The target is a bacterial ArsR family transcriptional regulator.

Target sequence: MPTMLPLLGQDACGLELARPAIEADAAEALALRVKALADPTRLRLLSIVAAAEAGEACVCDLTEPVGLSQPTVSHHLRVLTDAGFLERTKRGTWAYYRLVDGSLDALTARIAAI

Starting minibinder: GGAGAGDADDADQVNDYVDYLRRNLESTILQIAQNEPEVPAHAEFLEWMLARPLSPEQREFLEEHRAQFRAAVAEVRRLAQ

Here is the predicted structure of the unmutated complex.
Amino acid sequence: MPTMLPLLGQDACGLELARPAIEADAAEALALRVKALADPTRLRLLSIVAAAEAGEACVCDLTEPVGLSQPTVSHHLRVLTDAGFLERTKRGTWAYYRLVDGSLDALTARIAAI
Amino acid sequence: GGAGAGDADDADQVNDYVDYLRRNLESTILQIAQNEPEVPAHAEFLEWMLARPLSPEQREFLEEHRAQFRAAVAEVRRLAQ
């Protein structure tokens, strides 16, 4: 009588996915971008640069609005640039920053597709 | 691609900051140390710079700046108690 067939293979612990889950390297890349935005100063800097009528802002114009020293503002801008939200262009001795078109939309879409 | 372009831009930023700090060392240290919201960001910035390819002169300068910055922060915090 085969009534005591192995219960192996009928284990209810198997996880089934309806779609692919995010992979480790993609999760790391996404987390880097999210971390870059997880700072009130960086959100303010990003907002100011995005709202600039010229489409860009010089680092020298960004210190007063956020009340921080130039090295500190420059560091925050570097974090945003490394994460792909800003582009840095040096003109003479001054650095200018511009929002990367579509970068915020791309992040929002990736988060929504988690 | 992006890693190569980022490396050249990183070197340019390090050179600019070392030049800025050389011209403004004490005033920069005090300004930042007295503004607590800046302290963590500047510490991160220093560690980022020290992780870059640096000349021996640049490394020595930045390590000394880091030591002076840490001492200034500790002193400001002590006086505020």
């Amino acid at each position: 009588m085969p009534t005591m067939l192995p219960l192996l293979g009928q284990d209810a612990c198997g996880l089934e996915l309806a779609r692919p889950a995010i992979e480790a390297d993609a999760a790391e890349a996404l987390a880097l971008r999210v971390k870059a935005l997880a700072d009130p100063t960086r959100l303010r800097l990003l907002s100011i640069v995005a709202a600039a009528e010229a489409g860009e802002a010089c680092v020298c114009d960004l210190t007063e609005p956020v009340g921080l020293s130039q090295p500190t503002v420059s560091h925050h801008l570097r974090v945003l640039t490394d994460a792909g939200f800003l582009e840095r262009t040096k003109r003479g001795t001054w650095a200018y920053y511009r929002l990367v078109d579509g970068s915020l939309d791309a992040l929002t879409a990736r988060i929504a597709a988690i | 691609g992006g890693a190569g372009a980022g490396d050249a831009d990183d070197a340019d930023q390090v050179n600019d900051y070392v030049d800025y700090l050389r011209r403004n060392l004490e005033s920069t240290i005090l300004q930042i140390a007295q503004n607590e919201p800046e302290v963590p960001a500047h510490a991160e910035f220093l560690e980022w710079m020290l992780a870059r390819p640096l000349s021996p002169e640049q490394r020595e300068f930045l390590e000394e700046h880091r030591a002076q910055f840490r001492a200034a922060v500790a002193e400001v915090r002590r006086l505020a108690q």

All structures and binding outcomes here were predicted by computer, and none was measured in an experiment.

The first variant, Q13F/Y17H, changed two residues on helix 1 of the starting binder, where Q13 rested against the target's R78 and R88, and Y17 against its S74. Predicted binding went up, and this variant became the template, meaning the best design so far and the basis for further substitutions. F13 kept both arginine contacts and also reached S74, while H17 stayed against that serine and hydrogen-bonded to it. An aromatic ring offers a broad face for arginine side chains to lie on, which may explain the gain, though either substitution could have contributed.

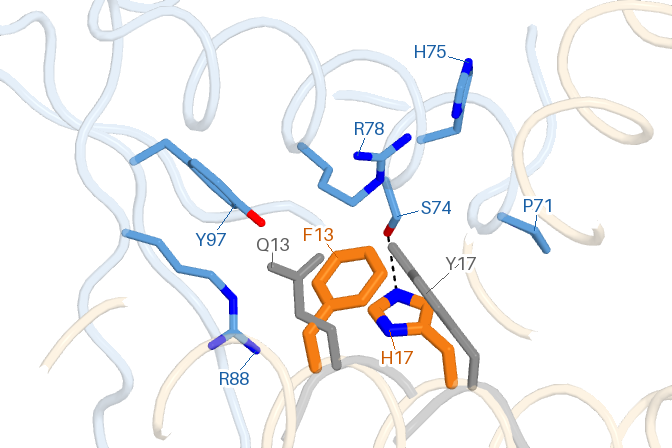
Q13F/Y17H near target S74, R78 and R88, with old side chains in gray, new ones in orange and target residues in blue. The close-ups each come from a single predicted structure, whose polar contacts are dashed; the text counts only contacts that most of the models share.

A41V/H42F enlarged two residues on helix 2. A41 had only grazed the target's T72, H75 and H76, and H42 had only grazed its P71. The change was predicted to be about neutral for binding, so the template stayed as it was. V41 settled against T72 and H76, and F42 against P71. The contacts don't explain why this closer fit brought no net gain.

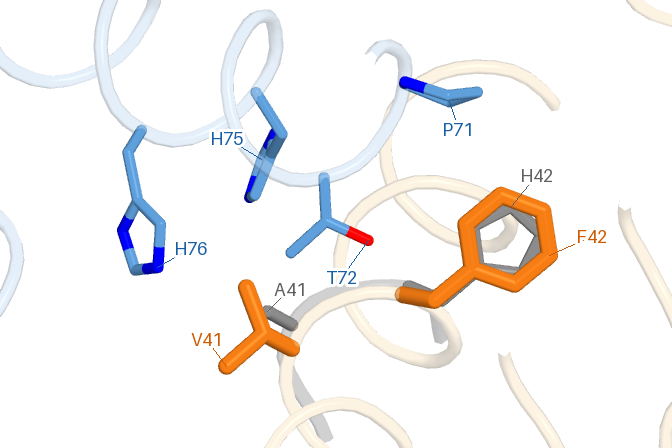
A41V/H42F beside target P71, T72, H75 and H76.

D16P/F45I altered both helices. D16 formed salt bridges with R88 and K90 on a target strand, and F45 lay against P71 and H75 on a target helix. With this pair, the binder was predicted to hold the target far less firmly, and it could not be placed reliably. Proline removes the charge and tends to break a helix, while isoleucine lacks the flat ring of phenylalanine, so either could have done the damage.

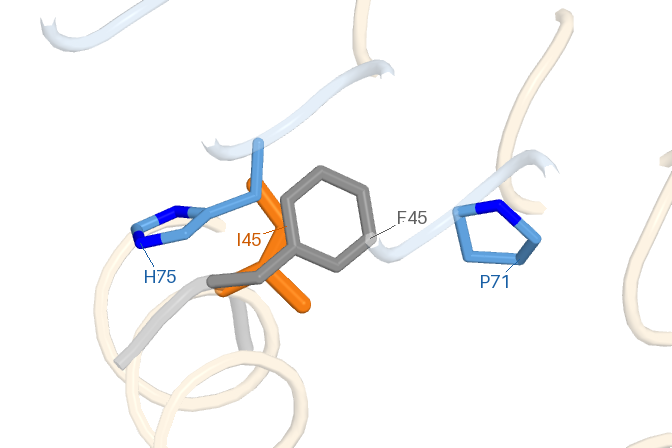
F45I with target P71 and H75.

Next came F13Q/F45Y, replacing the ring that covered target S74, R78 and R88 and adding a hydroxyl to the one beside target P71 and H75. The prediction pointed to a worse binder than the template. Q13 kept the arginines but lost S74, and the binder's H17 lost its hold on that serine too, while Y45 now reached it. Disturbed packing around S74 is a plausible cause, but the two substitutions can't be separated here.

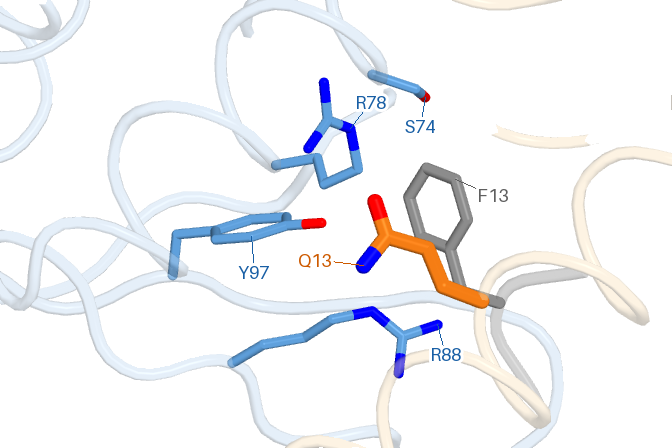
F13Q among target S74, R78, R88 and Y97.

H17S/A41V shortened the helix 1 residue that hydrogen-bonded to target S74 and enlarged the alanine at the edge of target T72, H75 and H76. Computed binding rose, and this became the new template. S17 made no lasting contact, while V41 sat against T72 and H76. Elsewhere, binder D16 came to rest against target K90, and binder T28 against target P71. Since A41V had been neutral alongside H42F, perhaps the smaller residue at 17 let the helices seat better, or H42F had masked a benefit from valine.

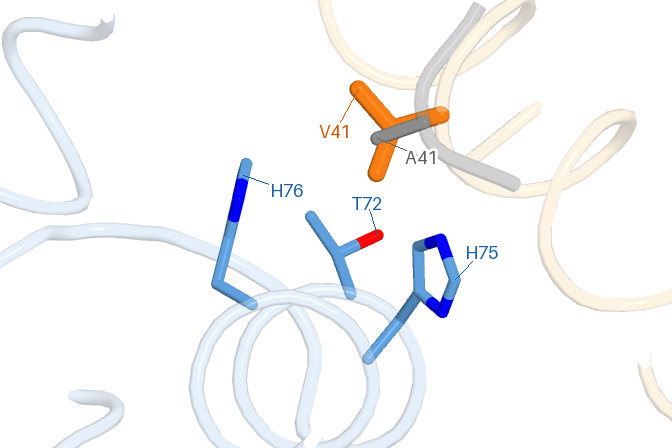
A41V facing target T72, H75 and H76.

D12E/F45H lengthened the helix 1 acid that paired with target R88 and K90, and put a smaller, polar ring in place of the phenylalanine against target P71 and H75. The change helped predicted binding, and both substitutions were carried into the template. E12 kept only the salt bridge to R88, H45 touched the same residues as F45, and binder V41 gained contact with target H75. The compact histidine may fit this partly polar spot better, or the longer acid may meet R88 at a better angle.

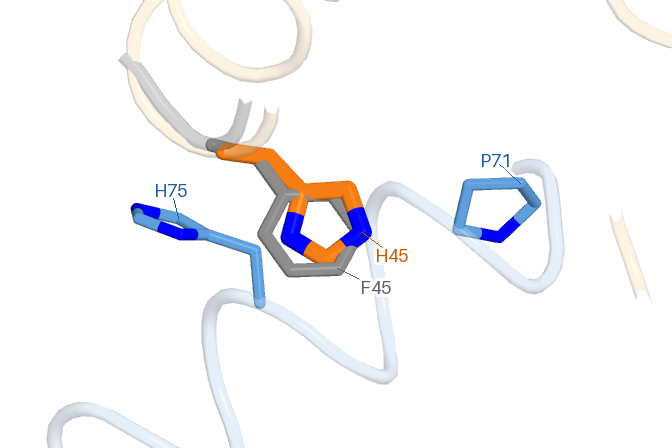
F45H next to target P71 and H75.

E12D/I32T shortened the acid paired with target R88 and replaced the isoleucine, late in helix 1, that leaned on target S69 and P71. With these substitutions, the modelled binder held the target less firmly. D12 again bridged to both R88 and K90, whereas T32 only brushed the target's S69 and T72. The loss could reflect weaker nonpolar packing at P71, the shorter acid, or both. Regaining a salt bridge did not ensure a better design.

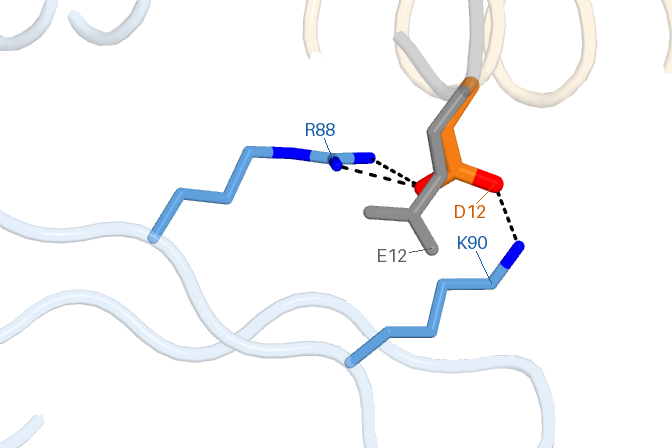
E12D opposite target R88 and K90.

F13D/E38H changed both ends of the interface. F13 covered target S74, R78 and R88. E38, on helix 2, nestled against target L68, S69 and T72, hydrogen-bonding to the backbone of S69 and the side chains of S69 and T72. This was predicted to be a far worse binder, and no dependable bound arrangement emerged. Aspartate lacks the ring's surface, and histidine probably cannot reproduce a carboxylate's hydrogen bonds, so two anchors may have gone at once.

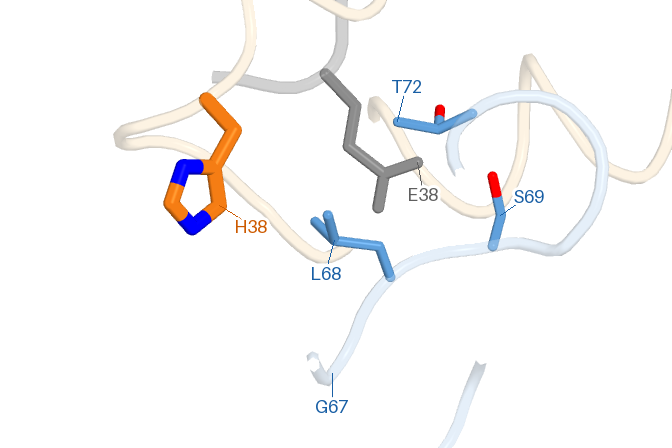
E38H, laid onto the template's pose, with target G67, L68, S69 and T72.

E38Y/H42F replaced that same glutamate at target L68, S69 and T72, together with the histidine that skimmed target P71. Predicted binding fell sharply against the template, leaving the binder's position too uncertain to read contacts from. H42F had already appeared in a neutral variant, so suspicion falls mainly on E38Y. A bulky, uncharged tyrosine seems a poor match for a site that offers backbone and hydroxyl groups as partners.

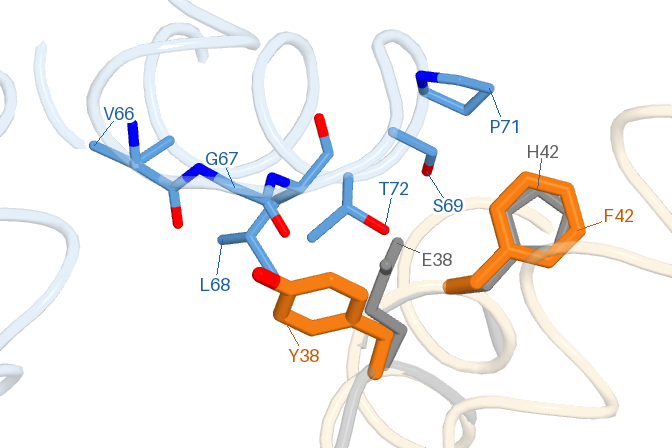
E38Y/H42F, overlaid on the template's pose, near target L68, S69, P71 and T72.

F13Y/D16N added a hydroxyl to the ring at target S74, R78 and R88, and neutralized the aspartate that paired with target R88 and K90. The change hurt computed binding. Y13 hydrogen-bonded to the target's S74 side chain and to its backbone at S74 and H75, but left R88, and N16 hardly reached R88 or K90. Binder I32 and V41 also lost target P71 and H75, respectively. Binder E12 picked up K90 and H45 bonded to the P71 backbone, yet the new polar contacts apparently could not repay the lost packing and salt bridges.

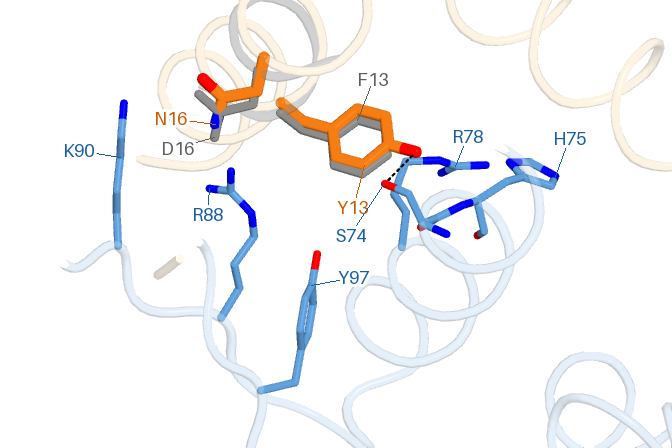
F13Y/D16N with target S74, H75, R78, R88 and K90.

E12D/F13E shortened the acid bridging to target R88 and put another acid in place of the ring lying across target S74, R78 and R88. With this pair, the binder was expected to grip far less firmly. The charges did find partners, D12 with the target's R88 and K90, and E13 with its R78 and R88. However, position 13 lost S74, and binder I32 came off target P71. This suggests that a ring serves position 13 better than a complementary charge, although E12D may share the blame.

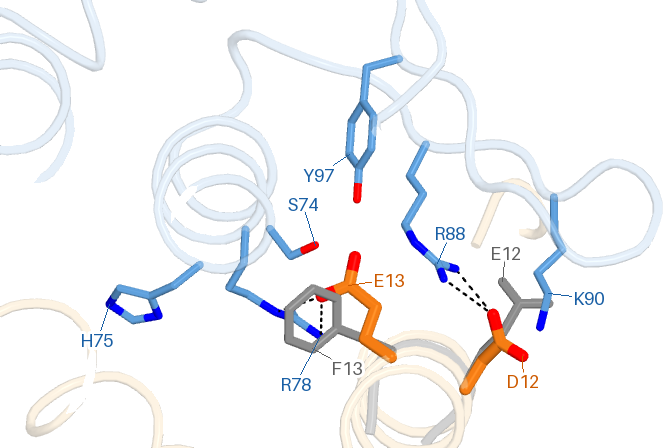
E12D/F13E beside target S74, R78, R88 and K90.

Q31S/E38Q trimmed the helix 1 glutamine resting on target S69 and swapped the acid bonded to target S69 and T72 for its amide. By the prediction, this was a weaker binder than the template. S31 scarcely reached S69, and binder I32 lost target P71. Q38 kept hydrogen bonds to the S69 backbone and to T72, but not to the S69 side chain. An amide may only partly imitate the carboxylate here, though the shorter residue at 31 could also matter.

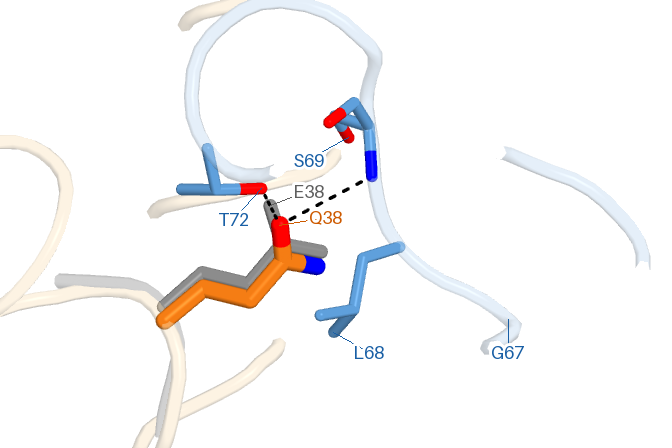
E38Q next to target G67, L68, S69 and T72.

F13T/Q31N put smaller side chains at two helix 1 positions, the first touching target S74, R78 and R88 and the second touching target S69. Modelled binding dropped far below the template's, and there was no trustworthy placement to inspect. Threonine probably cannot span the surface that phenylalanine covered. Both new residues are also less inclined to form a helix, which may have added to the cost.

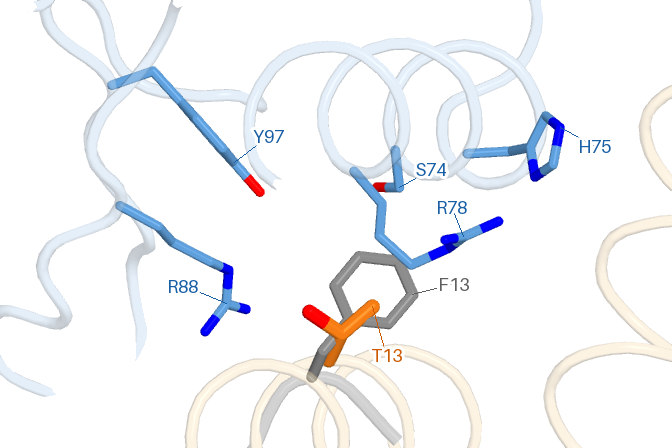
F13T, superimposed on the template's pose, among target S74, H75, R78, R88 and Y97.

Q31N/W48E combined the same shortening next to target S69 with replacement of the helix 2 tryptophan that lay against target R78. The change was predicted to hurt binding badly. N31 had no stable contact, E48 only skimmed target H75 and R78, and binder I32 lost target S69 and P71. R78 gained a salt bridge with binder D10 but also sat near the like charge of binder R52. As at position 13, an acid seems a poor substitute for a ring beside arginine, though the loosening around S69 may count as well.

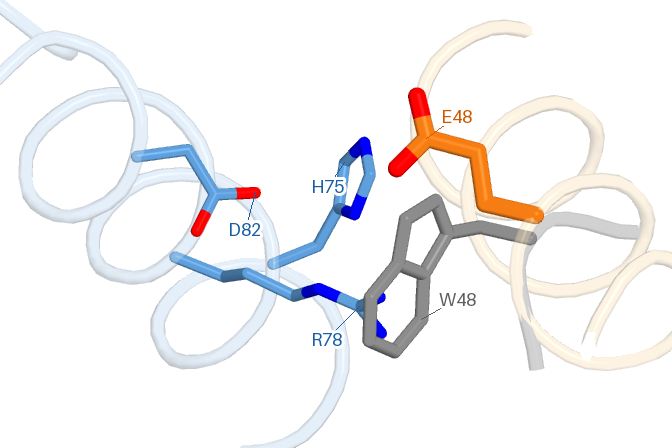
W48E with target H75, R78 and D82.

S17V/H45Y enlarged a serine that had no regular partner and the histidine lying against target P71 and H75. With both in place, the binder's predicted hold was much weaker. V17 only brushed target P71 and S74, and Y45 touched S74 in addition to P71 and H75. Meanwhile, binder L21 and I32 both lost P71. Extra bulk near S74 may have propped helix 1 away from the proline. Both variants containing Y45 lost ground, although neither tested it alone.

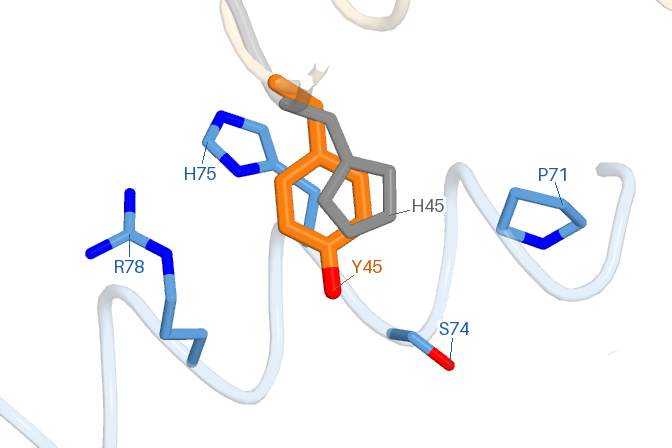
H45Y facing target P71, S74, H75 and R78.

F13T/E44Q exchanged the ring at target S74, R78 and R88 for threonine and neutralized the helix 2 glutamate resting against target H75. The computed result was a far poorer binder. T13 retained only a faint touch on R88, Q44 hardly met H75, and binder L21 slipped off target P71. F13T had now fared badly with two different partners, which points toward the missing ring without clearing E44Q.

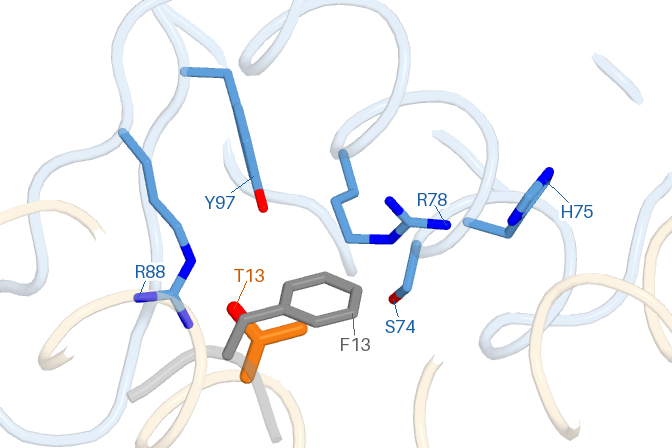
F13T near target S74, H75, R78, R88 and Y97.

F13E/H42F took phenylalanine away from target S74, R78 and R88 and introduced one where histidine had lightly touched target P71. Predicted binding was far down on the template. E13 lay along R78 and formed a salt bridge with it, but gave up S74 and R88. F42 made closer contact with P71, while binder I32 lost it. Given the earlier neutral result involving H42F, the acid at 13 is the likelier cause.

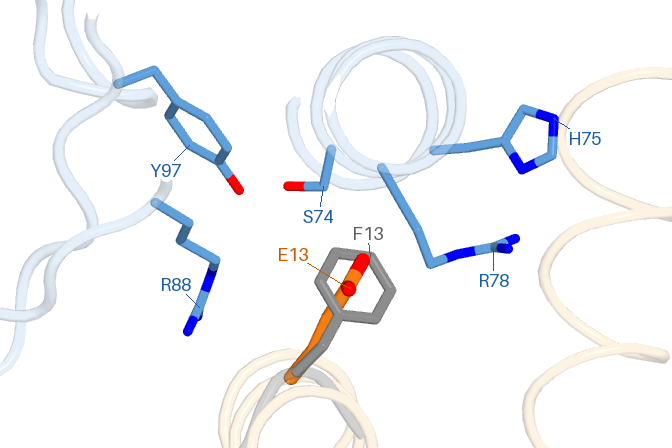
F13E surrounded by target S74, H75, R78, R88 and Y97.

Q31E/E38A made an acid of the glutamine against target S69 and cut back the glutamate that hydrogen-bonded to target S69 and T72. The change greatly weakened modelled binding. E31 still rested on S69, but A38 made no hydrogen bonds and only grazed target L68 and T72. The carboxylate seems to be needed at precisely position 38, since a nearby acid did not take over its role.

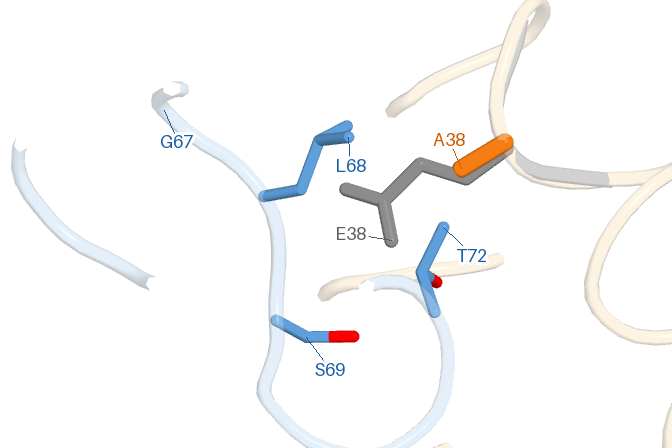
E38A beside target G67, L68, S69 and T72.

The best design overall was the template established by D12E/F45H. It differed from the start by D12E/Q13F/Y17S/A41V/F45H and was predicted to bind far better, with a confidently modelled interface.

Its sequence: GGAGAGDADDAEFVNDSVDYLRRNLESTILQIAQNEPEVPVHAEHLEWMLARPLSPEQREFLEEHRAQFRAAVAEVRRLAQ

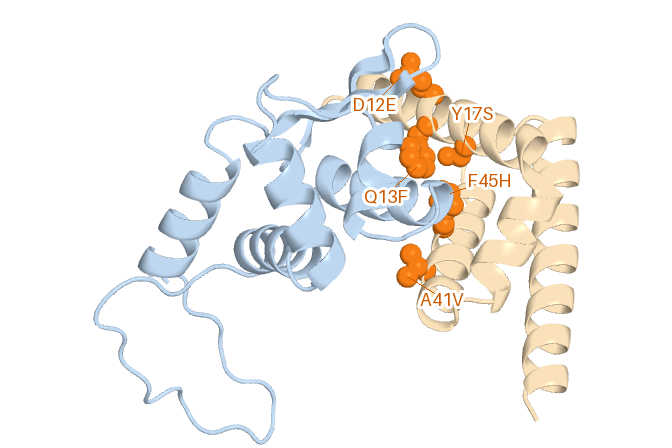
The whole final complex, with the target in pale blue, the binder in pale orange and the side chains that differ from the start as orange spheres.

For this target, the predictions favored a binder with two main anchors. One was phenylalanine at 13, spread over the target's S74, R78 and R88. The other was glutamate at 38, hydrogen-bonded to the target's S69 and T72. Every variant that replaced either did worse, although substitutions always came in pairs, so the role of each position remains an inference.

Around those anchors, the favored design had acids at 12 and 16 facing target R88 and K90, and tryptophan at 48 against target R78. The binder's Y20, L21, T28 and I32 gathered around target P71, with Q31 on target S69. On helix 2, V41, E44 and a compact H45 met target H75, while position 17 on helix 1 did well as a small serine with no steady partner.

The predictions argued against trading the rings at 13 and 48 for acids just because arginines are nearby. They also disfavored variants that put proline or a neutral amide at 16, shrank 31 or 32, or placed tyrosine at 45. Several variants gained hydrogen bonds or salt bridges and still lost predicted binding, so new polar contacts look worthwhile only if the packing around the target's P71, S74 and arginines survives.